Recognition of a TetR Family Regulator by a Nanobody

The target was a transcriptional regulator of the TetR family, a group of largely helical DNA-binding proteins. Its site comprised the N-terminal segment, several helices and a loop near the middle of the chain, and offered a mixture of charged and nonpolar side chains.

Target sequence: MARPRQFDEERAVDAAMRAFWLAGYEATSTQALCEATGLGRSSIYNTFTSKHDLFERALRRYMTAKNATTFELLDSDLDAKAKMRALLWQVVDAPEADPLGCLVVNSMVELAPHDPEVAATLREDQRRRLAALRDALESGRRAGEIDDRKSADELAHFMNATIAGMRVAARGGASRAALAAIAGTALDAL

Starting nanobody: QVQLVESGGGLVQAGGSLRLSCAASGYTYNIIEIGWFRQAPGKEREGVAAMIIYLGKTLYADSVKGRFTISRDKGKNTVYLQMDSLKPEDTATYYCAALYFTGSGGIKEQWGQGTQVTVSS

Computed backbone of the complex, before any changes:
Amino acid sequence: MARPRQFDEERAVDAAMRAFWLAGYEATSTQALCEATGLGRSSIYNTFTSKHDLFERALRRYMTAKNATTFELLDSDLDAKAKMRALLWQVVDAPEADPLGCLVVNSMVELAPHDPEVAATLREDQRRRLAALRDALESGRRAGEIDDRKSADELAHFMNATIAGMRVAARGGASRAALAAIAGTALDAL
Amino acid sequence: QVQLVESGGGLVQAGGSLRLSCAASGYTYNIIEIGWFRQAPGKEREGVAAMIIYLGKTLYADSVKGRFTISRDKGKNTVYLQMDSLKPEDTATYYCAALYFTGSGGIKEQWGQGTQVTVSS
């Protein structure tokens, strides 16, 4: 979506985020970033210092936006099982395969093994996501909506791993039927 | 799926006001940005105003700053564009558009069908 051109740094980070999402960190050249952002090379580096700094900002922007959508759902009036169903079925009901996948997952695979700053950013994101899931599941356990044979912490880890695994499978071409089977099995465990 | 429906367009005299509405329905939790675009005959579609929900920020084109205001009623999943001090050059089809996360983690756009605004001299 094209924003008005006078939206400066935030627009540039948003455009860079899409470029890194399309090609990955290593394959995204400075020229590609210039083209995506509409900024000259010197303007990019005067504002962002380096390709790596711009990537960290883009990754954090993606995480902030993604977490806000998750928190919007988790803070809603739905019961806990309906919240978990919505998270799982988002993956099942995604329109046609998007070859780009999830920037968080993609960065984990590409960069986390050898980039300590990215690894730390990804760990903080996971911690926040797990805490939000845990809180929603605990509330559901207290309300009798979730089976209390497992702790909210155990269920949060299970849900987080299942959703991440479903996103990987979807990127790899898993059918809607296969994803729905995973989602249904996950719901049964709650 | 998110669906967007605009309303509130019409004919108005220069200097007048109009309020556009964009009602979002379906799975709205995944919307991260929503805004207004316009397209006059023979011109390219241009951004007018946007709300970056996850940052709590609003953005405006220079041509409309001080005259147009974007706002949101979260309870009704509705975004408004209040247009004051309208000029003939504001005449266009106005579209509501949203950026949303797909379930796979991608970002996609959804567009409304558009509503006509005509500002007469």
């Amino acid at each position: 979506m094209a924003r008005p051109r006078q939206f400066d740094e935030e627009r540039a980070v948003d455009a860079a985020m899409r470029a890194f999402w399309l090609a990955g960190y290593e394959a995204t050249s400075t020229q590609a970033l210039c083209e995506a952002t509409g900024l000259g090379r010197s303007s990019i580096y005067n504002t962002f210092t380096s390709k790596h700094d711009l990537f960290e900002r883009a990754l954090r922007r993606y995480m902030t936006a993604k977490n806000a959508t998750t928190f919007e759902l988790l803070d809603s009036d739905l019961d806990a099982k309906a919240k978990m169903r919505a998270l799982l079925w988002q993956v099942v009901d995604a329109p046609e395969a998007d070859p780009l996948g999830c920037l968080v997952v993609n960065s984990m695979v590409e960069l986390a093994p050898h980039d300590p700053e990215v690894a730390a950013t990804l760990r903080e994101d996971q911690r926040r996501r797990l805490a939000a899931l845990r809180d929603a599941l605990e509330s559901g356990r207290r309300a009798g909506e979730i089976d209390d044979r497992k702790s909210a912490d155990e269920l949060a880890h299970f849900m987080n791993a299942t959703i991440a695994g479903m996103r990987v499978a979807a990127r790899g071409g898993a059918s809607r039927a296969a994803l729905a089977a995973i989602a249904g099995t996950a719901l049964d465990a709650l | 799926q998110v669906q967007l429906v605009e309303s509130g367009g019409g004919l108005v005299q220069a200097g007048g006001s109009l309020r556009l509405s964009c009602a979002a329905s379906g799975y709205t939790y995944n919307i991260i940005e929503i805004g207004w675009f316009r397209q006059a005959p023979g011109k390219e579609r241009e951004g007018v105003a946007a709300m970056i929900i996850y940052l709590g920020k609003t953005l405006y084109a220079d041509s409309v700053k001080g005259r147009f205001t974007i706002s949101r009623d979260k309870g009704k999943n509705t975004v408004y564009l209040q247009m004051d001090s309208l000029k003939p050059e504001d005449t266009a089809t106005y579209y509501c558009a949203a950026l949303y996360f797909t379930g796979s983690g991608g970002i996609k756009e959804q567009w409304g069908q558009g509503t006509q605004v005509t500002v007469s001299s």

Every structure and every effect on binding described here came from a computational model, and none was measured. Residues are numbered sequentially along each chain, without an antibody numbering scheme. All substitutions were in the nanobody, and each mutant was built on and compared with the current lead, initially the starting design.

1. Glu33→Thr + Ser104→Ile + Gly105→Asp was predicted to be helpful. In CDR1, Glu33 had paired with target Arg3 but lay near the like-charged Asp14, to which neutral Thr33 now hydrogen-bonded. In CDR3, Ile104 gave up the serine's backbone bond to target Cys102, bonded through its backbone to Lys66 and Asp98, and lay against Gln90, Val91 and Ala94. Asp105 kept the glycine's backbone bond to target Tyr62, added others to Trp21 and Asp98, and formed salt bridges with Lys66 and Arg167. The nanobody shifted, its Tyr27 leaving target Ala86 and Gln90 while its Phe37, Ala50 and Ile52 met Arg11, Phe7 and Glu10, respectively. Better charge matching probably contributed, though no substitution could be credited alone. This mutant became the current lead.

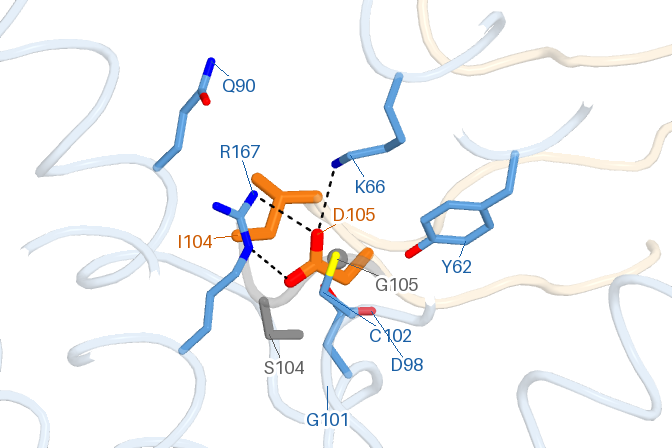
Gly105→Asp and Ser104→Ile with target Tyr62, Lys66, Gln90, Asp98 and Arg167, showing old side chains in gray, new ones in orange and target residues in blue. Throughout, dashed lines are the polar contacts of just the one model drawn; the discussion ignores those that don't recur across predictions.

2. Gly106→Leu was predicted to be very harmful. The backbone of Gly106 had hydrogen-bonded to target Asp98, whereas the mutant could not be placed reliably on the target. This stretch of CDR3 may need a conformation, or a closeness of approach, that glycine allows and leucine does not.

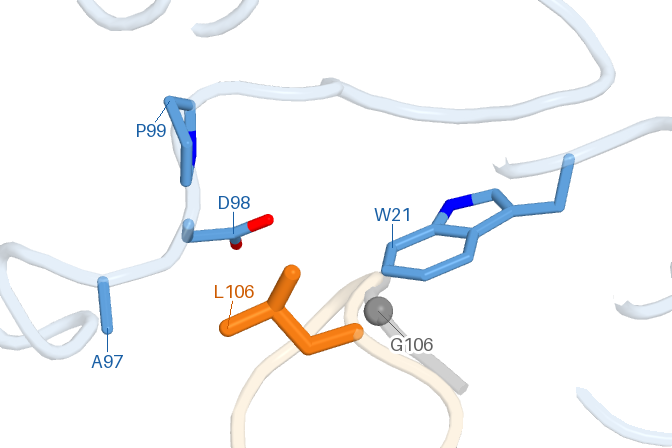
Gly106→Leu with target Trp21, Ala97, Asp98 and Pro99.

3. Ala50→Val + Phe101→Trp + Gly106→Leu was judged very harmful by the model, which found no dependable binding mode. Ala50 had touched target Phe7, and Phe101 had rested against Tyr62, Ala65 and Lys66. Because Leu106 alone had been so damaging, little could be learned about the other enlargements.

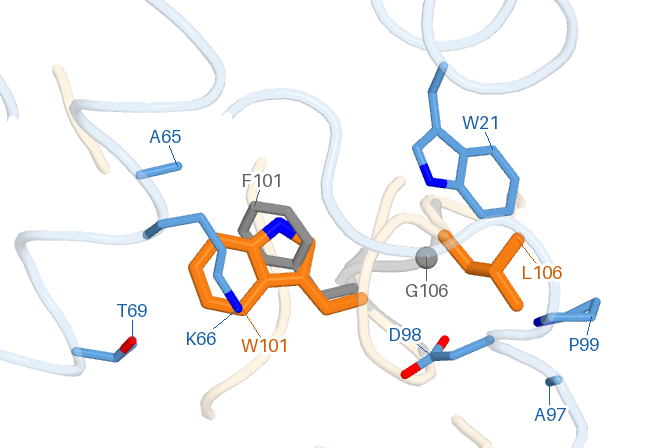
Phe101→Trp and Gly106→Leu, overlaid on the earlier pose, with target Trp21, Ala65, Lys66 and Asp98.

4. Asp105→Trp + Glu109→Gly was predicted to be harmful. Tryptophan kept the backbone bond to target Tyr62, hydrogen-bonded to the main chain of Asp98 and Gly101, and lay against Cys102 and Arg167. It could not replace the aspartate's salt bridges, however, and the nanobody's Gly106 lost its bond to target Asp98. Glu109 had only grazed target Arg11 and Arg18, and Gly109 made no lasting contact, so lost charge pairing at position 105 was the likelier cause.

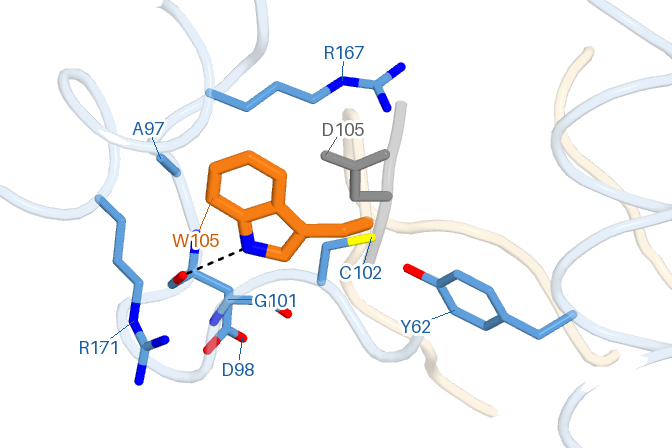
Asp105→Trp with target Tyr62, Asp98, Gly101, Cys102 and Arg167.

5. For Thr33→Asn + Ile104→Phe, the predicted effect was very harmful. Asparagine preserved the hydrogen bond to target Asp14. Phe104 touched target Lys66, Gln90 and Arg167, but lost the isoleucine's contacts with Val91 and Ala94 and its backbone bond to Asp98. A flat ring probably fitted this nonpolar patch less well than a branched chain, although Asn33 could not be cleared of blame.

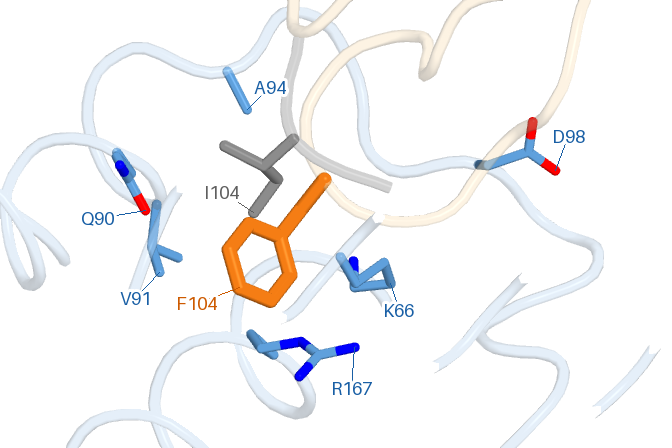
Ile104→Phe with target Lys66, Gln90, Val91, Ala94, Asp98 and Arg167.

6. Thr102→Gly + Ile104→Gly + Asp105→Gly was predicted to be very harmful, leaving the nanobody's position uncertain. Thr102 had hydrogen-bonded to target Asp98 and the backbone of Ala97. Its side chain was removed along with the nonpolar surface of Ile104 and the charge of Asp105, and the resulting run of glycines presumably made CDR3 much more flexible.

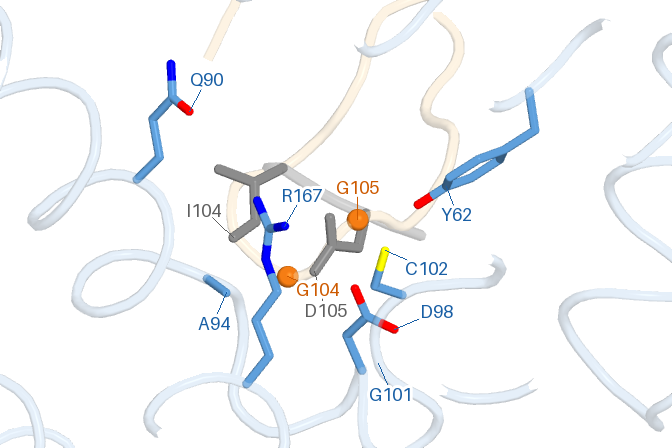
Ile104→Gly and Asp105→Gly with target Tyr62, Gln90, Ala94, Asp98 and Arg167.

7. Tyr54→Phe + Gly103→Asp came out as very harmful in the prediction, with no trustworthy complex. Tyr54 in CDR2 had lain along target Arg61, Thr64 and Ala65 and hydrogen-bonded to Arg61. Gly103 had only brushed target Pro95 and Asp98. Either the missing hydroxyl or a new carboxylate near the acidic Asp98 could have been responsible.

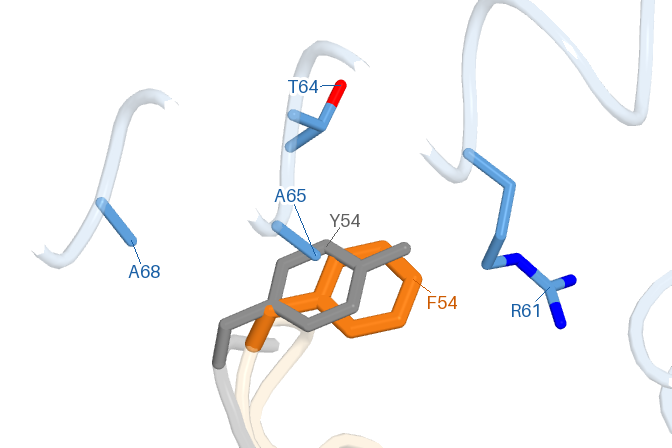
Tyr54→Phe, overlaid on the earlier pose, with target Arg61, Thr64, Ala65 and Ala68.

8. Leu99→Phe was predicted to be very harmful. Leucine had rested against target Asp14, but with phenylalanine the model settled on no reliable arrangement. The space between the base of CDR3 and this target helix may be too confined for a rigid ring.

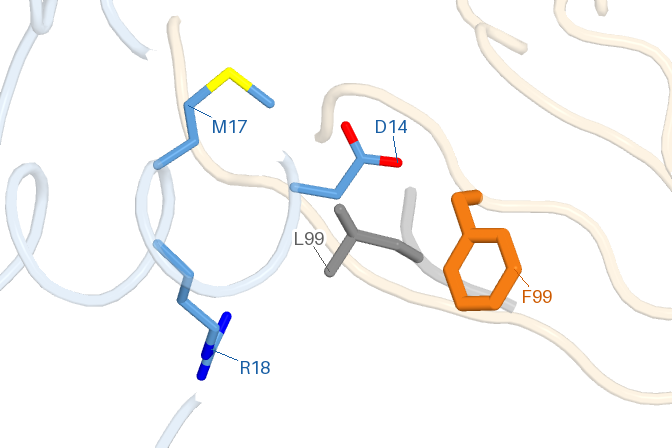
Leu99→Phe with target Asp14, Met17 and Arg18.

9. The model rated Thr102→Gly + Asp105→Gly very harmful and could not dock the mutant convincingly. Keeping Ile104 was thus not enough when the side chains that had engaged target Ala97 and Asp98, and Lys66 and Arg167, were both absent.

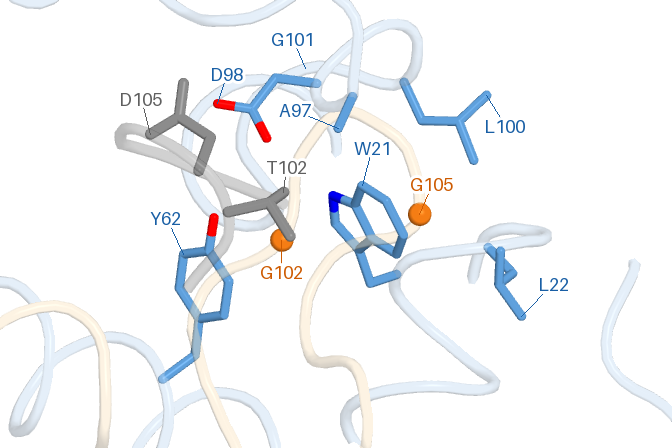
Thr102→Gly and Asp105→Gly, overlaid on the earlier pose, with target Trp21, Tyr62, Ala97 and Asp98.

10. Asp105→Gly + Ile107→Leu was predicted to be very harmful. Gly105 retained only the backbone bond to target Tyr62. Leu107 still touched target Met17, Trp21 and Tyr62, much as isoleucine had, and its backbone bonded to Arg18. Elsewhere, the nanobody's Asp62 lost a salt bridge to target Arg5, and its Ile104 lost the backbone bond to Lys66. With position 107 largely preserved, removal of the aspartate seemed the main cost.

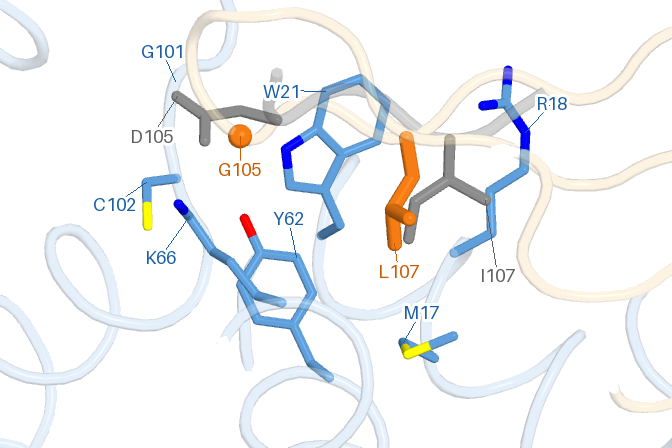
Asp105→Gly and Ile107→Leu with target Met17, Arg18, Trp21, Tyr62 and Lys66.

11. With Tyr54→Leu + Asp105→Ser, the computed outcome was very harmful, and no credible pose emerged. Serine is polar but lacks the charge that had paired with target Lys66 and Arg167. Leucine lacks the ring and hydroxyl that tyrosine had presented to the target helix around Arg61. The two losses could not be separated.

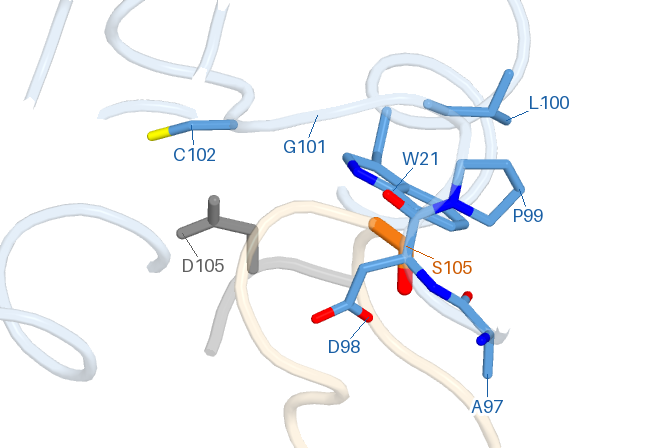
Asp105→Ser, overlaid on the earlier pose, with target Trp21, Asp98, Gly101 and Cys102.

12. Thr102→Gly was predicted to be very harmful, and the complex was poorly defined. This substitution alone could therefore account for the outcomes of mutants 6 and 9. Threonine may have mattered through its hydrogen bonds to target Ala97 and Asp98, or because its branched side chain restrained a glycine-rich loop.

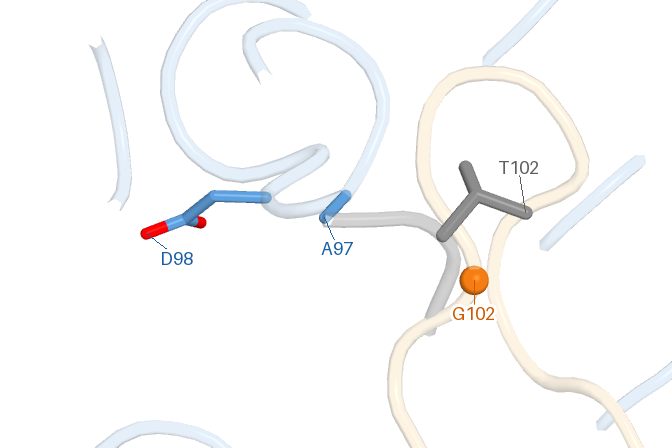
Thr102→Gly with target Ala97 and Asp98.

13. Leu55→Asp was predicted to be helpful. Neither residue made persistent contact with the target from this CDR2 position, although the nanobody's Ile32 gained a contact with target Arg61. The contacts did not clearly explain the improvement, which may have been indirect. The mutant became the current lead.

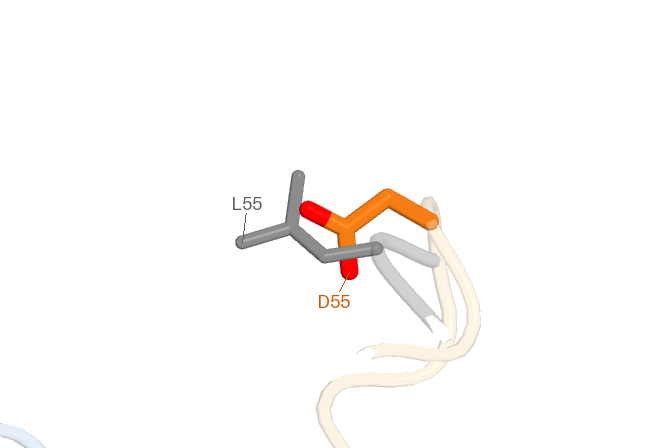
Leu55→Asp, with no target residue near enough to be drawn.

14. Tyr29→His + Ile52→Asn was very harmful according to the model, which gave no secure placement. Tyr29 had made only glancing contact with target Thr69 and Gln90, whereas Ile52 had lain against Glu10. Exchanging that nonpolar side chain for an amide was a plausible cause, but an effect of histidine on CDR1 remained possible.

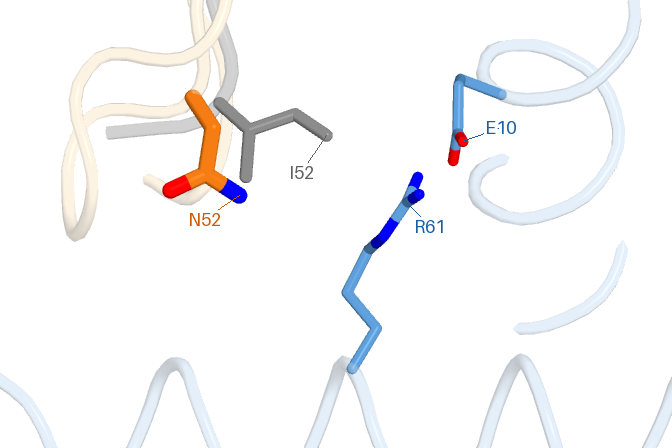
Ile52→Asn, overlaid on the earlier pose, with target Glu10 and Arg61.

15. Tyr27→Phe + Ala50→Phe was predicted to be harmless, with no clear gain. Position 27 stayed clear of the target. Phe50 extended the alanine's contact with target Phe7 to Glu10, Arg11 and Asp14, and nearby nanobody residues gained contacts, but its Phe37 lost touch with target Phe7. The added surface, much of it against charged residues, apparently brought little, and the current lead was retained.

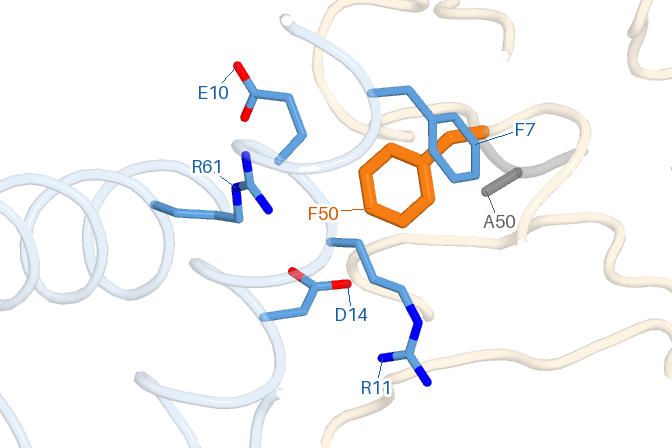
Ala50→Phe with target Phe7, Glu10, Arg11, Asp14 and Arg61.

16. Leu59→Pro + Leu99→Met was predicted to be helpful. Proline kept the leucine's contacts with target Gln6, Phe7 and Glu10, and methionine still lay against Asp14. The nanobody's Thr33 drew closer to target Asp14, its Ile52 reached Arg61, and its Tyr54 exchanged Arg61 for Ala68. A stiffer backbone at 59 or a more pliable side chain at 99 may have improved the overall fit. This mutant became the current lead.

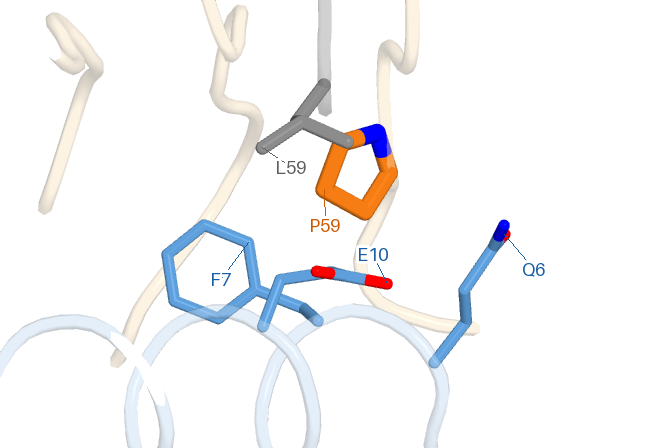
Leu59→Pro with target Gln6, Phe7 and Glu10.

17. Met99→Phe + Ile107→Val was predicted to be very harmful, yielding no well-defined complex. Met99 had touched target Asp14, and Ile107 had nestled among Met17, Arg18, Trp21 and Tyr62. Valine might fill that space less well, but phenylalanine at 99 had already been damaging alone in mutant 8.

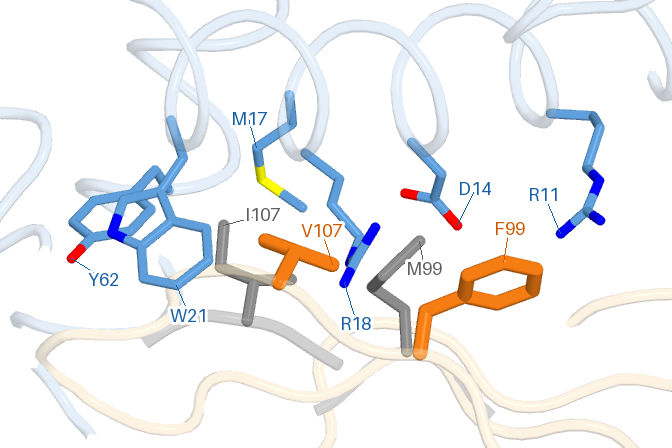
Met99→Phe and Ile107→Val, overlaid on the earlier pose, with target Asp14, Met17, Arg18, Trp21 and Tyr62.

Mutant 16 was the best design overall, with a confidently modelled interface and predicted binding far better than at the start. It carried Glu33→Thr + Leu55→Asp + Leu59→Pro + Leu99→Met + Ser104→Ile + Gly105→Asp.

Final nanobody: QVQLVESGGGLVQAGGSLRLSCAASGYTYNIITIGWFRQAPGKEREGVAAMIIYDGKTPYADSVKGRFTISRDKGKNTVYLQMDSLKPEDTATYYCAAMYFTGIDGIKEQWGQGTQVTVSS

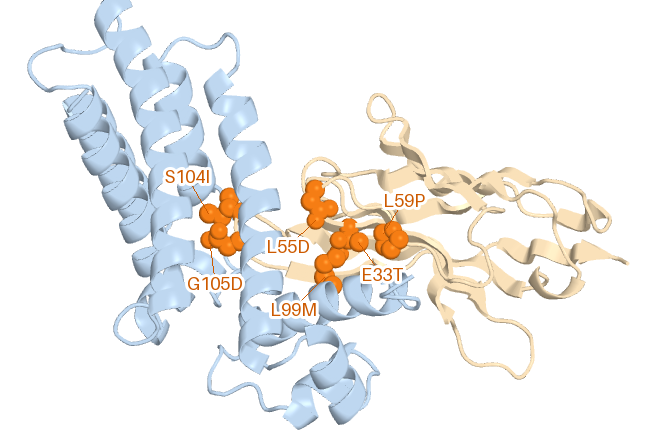
The final complex, with the target in pale blue, the nanobody in pale orange and side chains that differ from the start as orange spheres.

The predictions favored a binder anchored by CDR3. They preferred aspartate at 105, paired with target Lys66 and Arg167, and a branched aliphatic residue at 104, against Gln90, Val91 and Ala94. Every mutant lacking that aspartate fared worse, although each carried another change. Glycine at 106 and threonine at 102 were supported by single substitutions, even though Thr102 had no steady contact in the final model. Nanobody Phe101 and Ile107 supplied nonpolar surface around target Tyr62, with Ile107 also reaching Met17 and Trp21.

Along the target's first helix, the favored design placed a neutral hydrogen-bonding residue at 33 and a flexible aliphatic one at 99 beside Asp14, with Ile52, Lys57 and Pro59 around Glu10. It kept Tyr54 against target Ala65 and Ala68, and had aspartate at the noncontacting position 55. The predictions argued against phenylalanine at 99, leucine at 106 and glycine at 102, and less directly against an aromatic ring at 104 or loss of the negative charge at 105.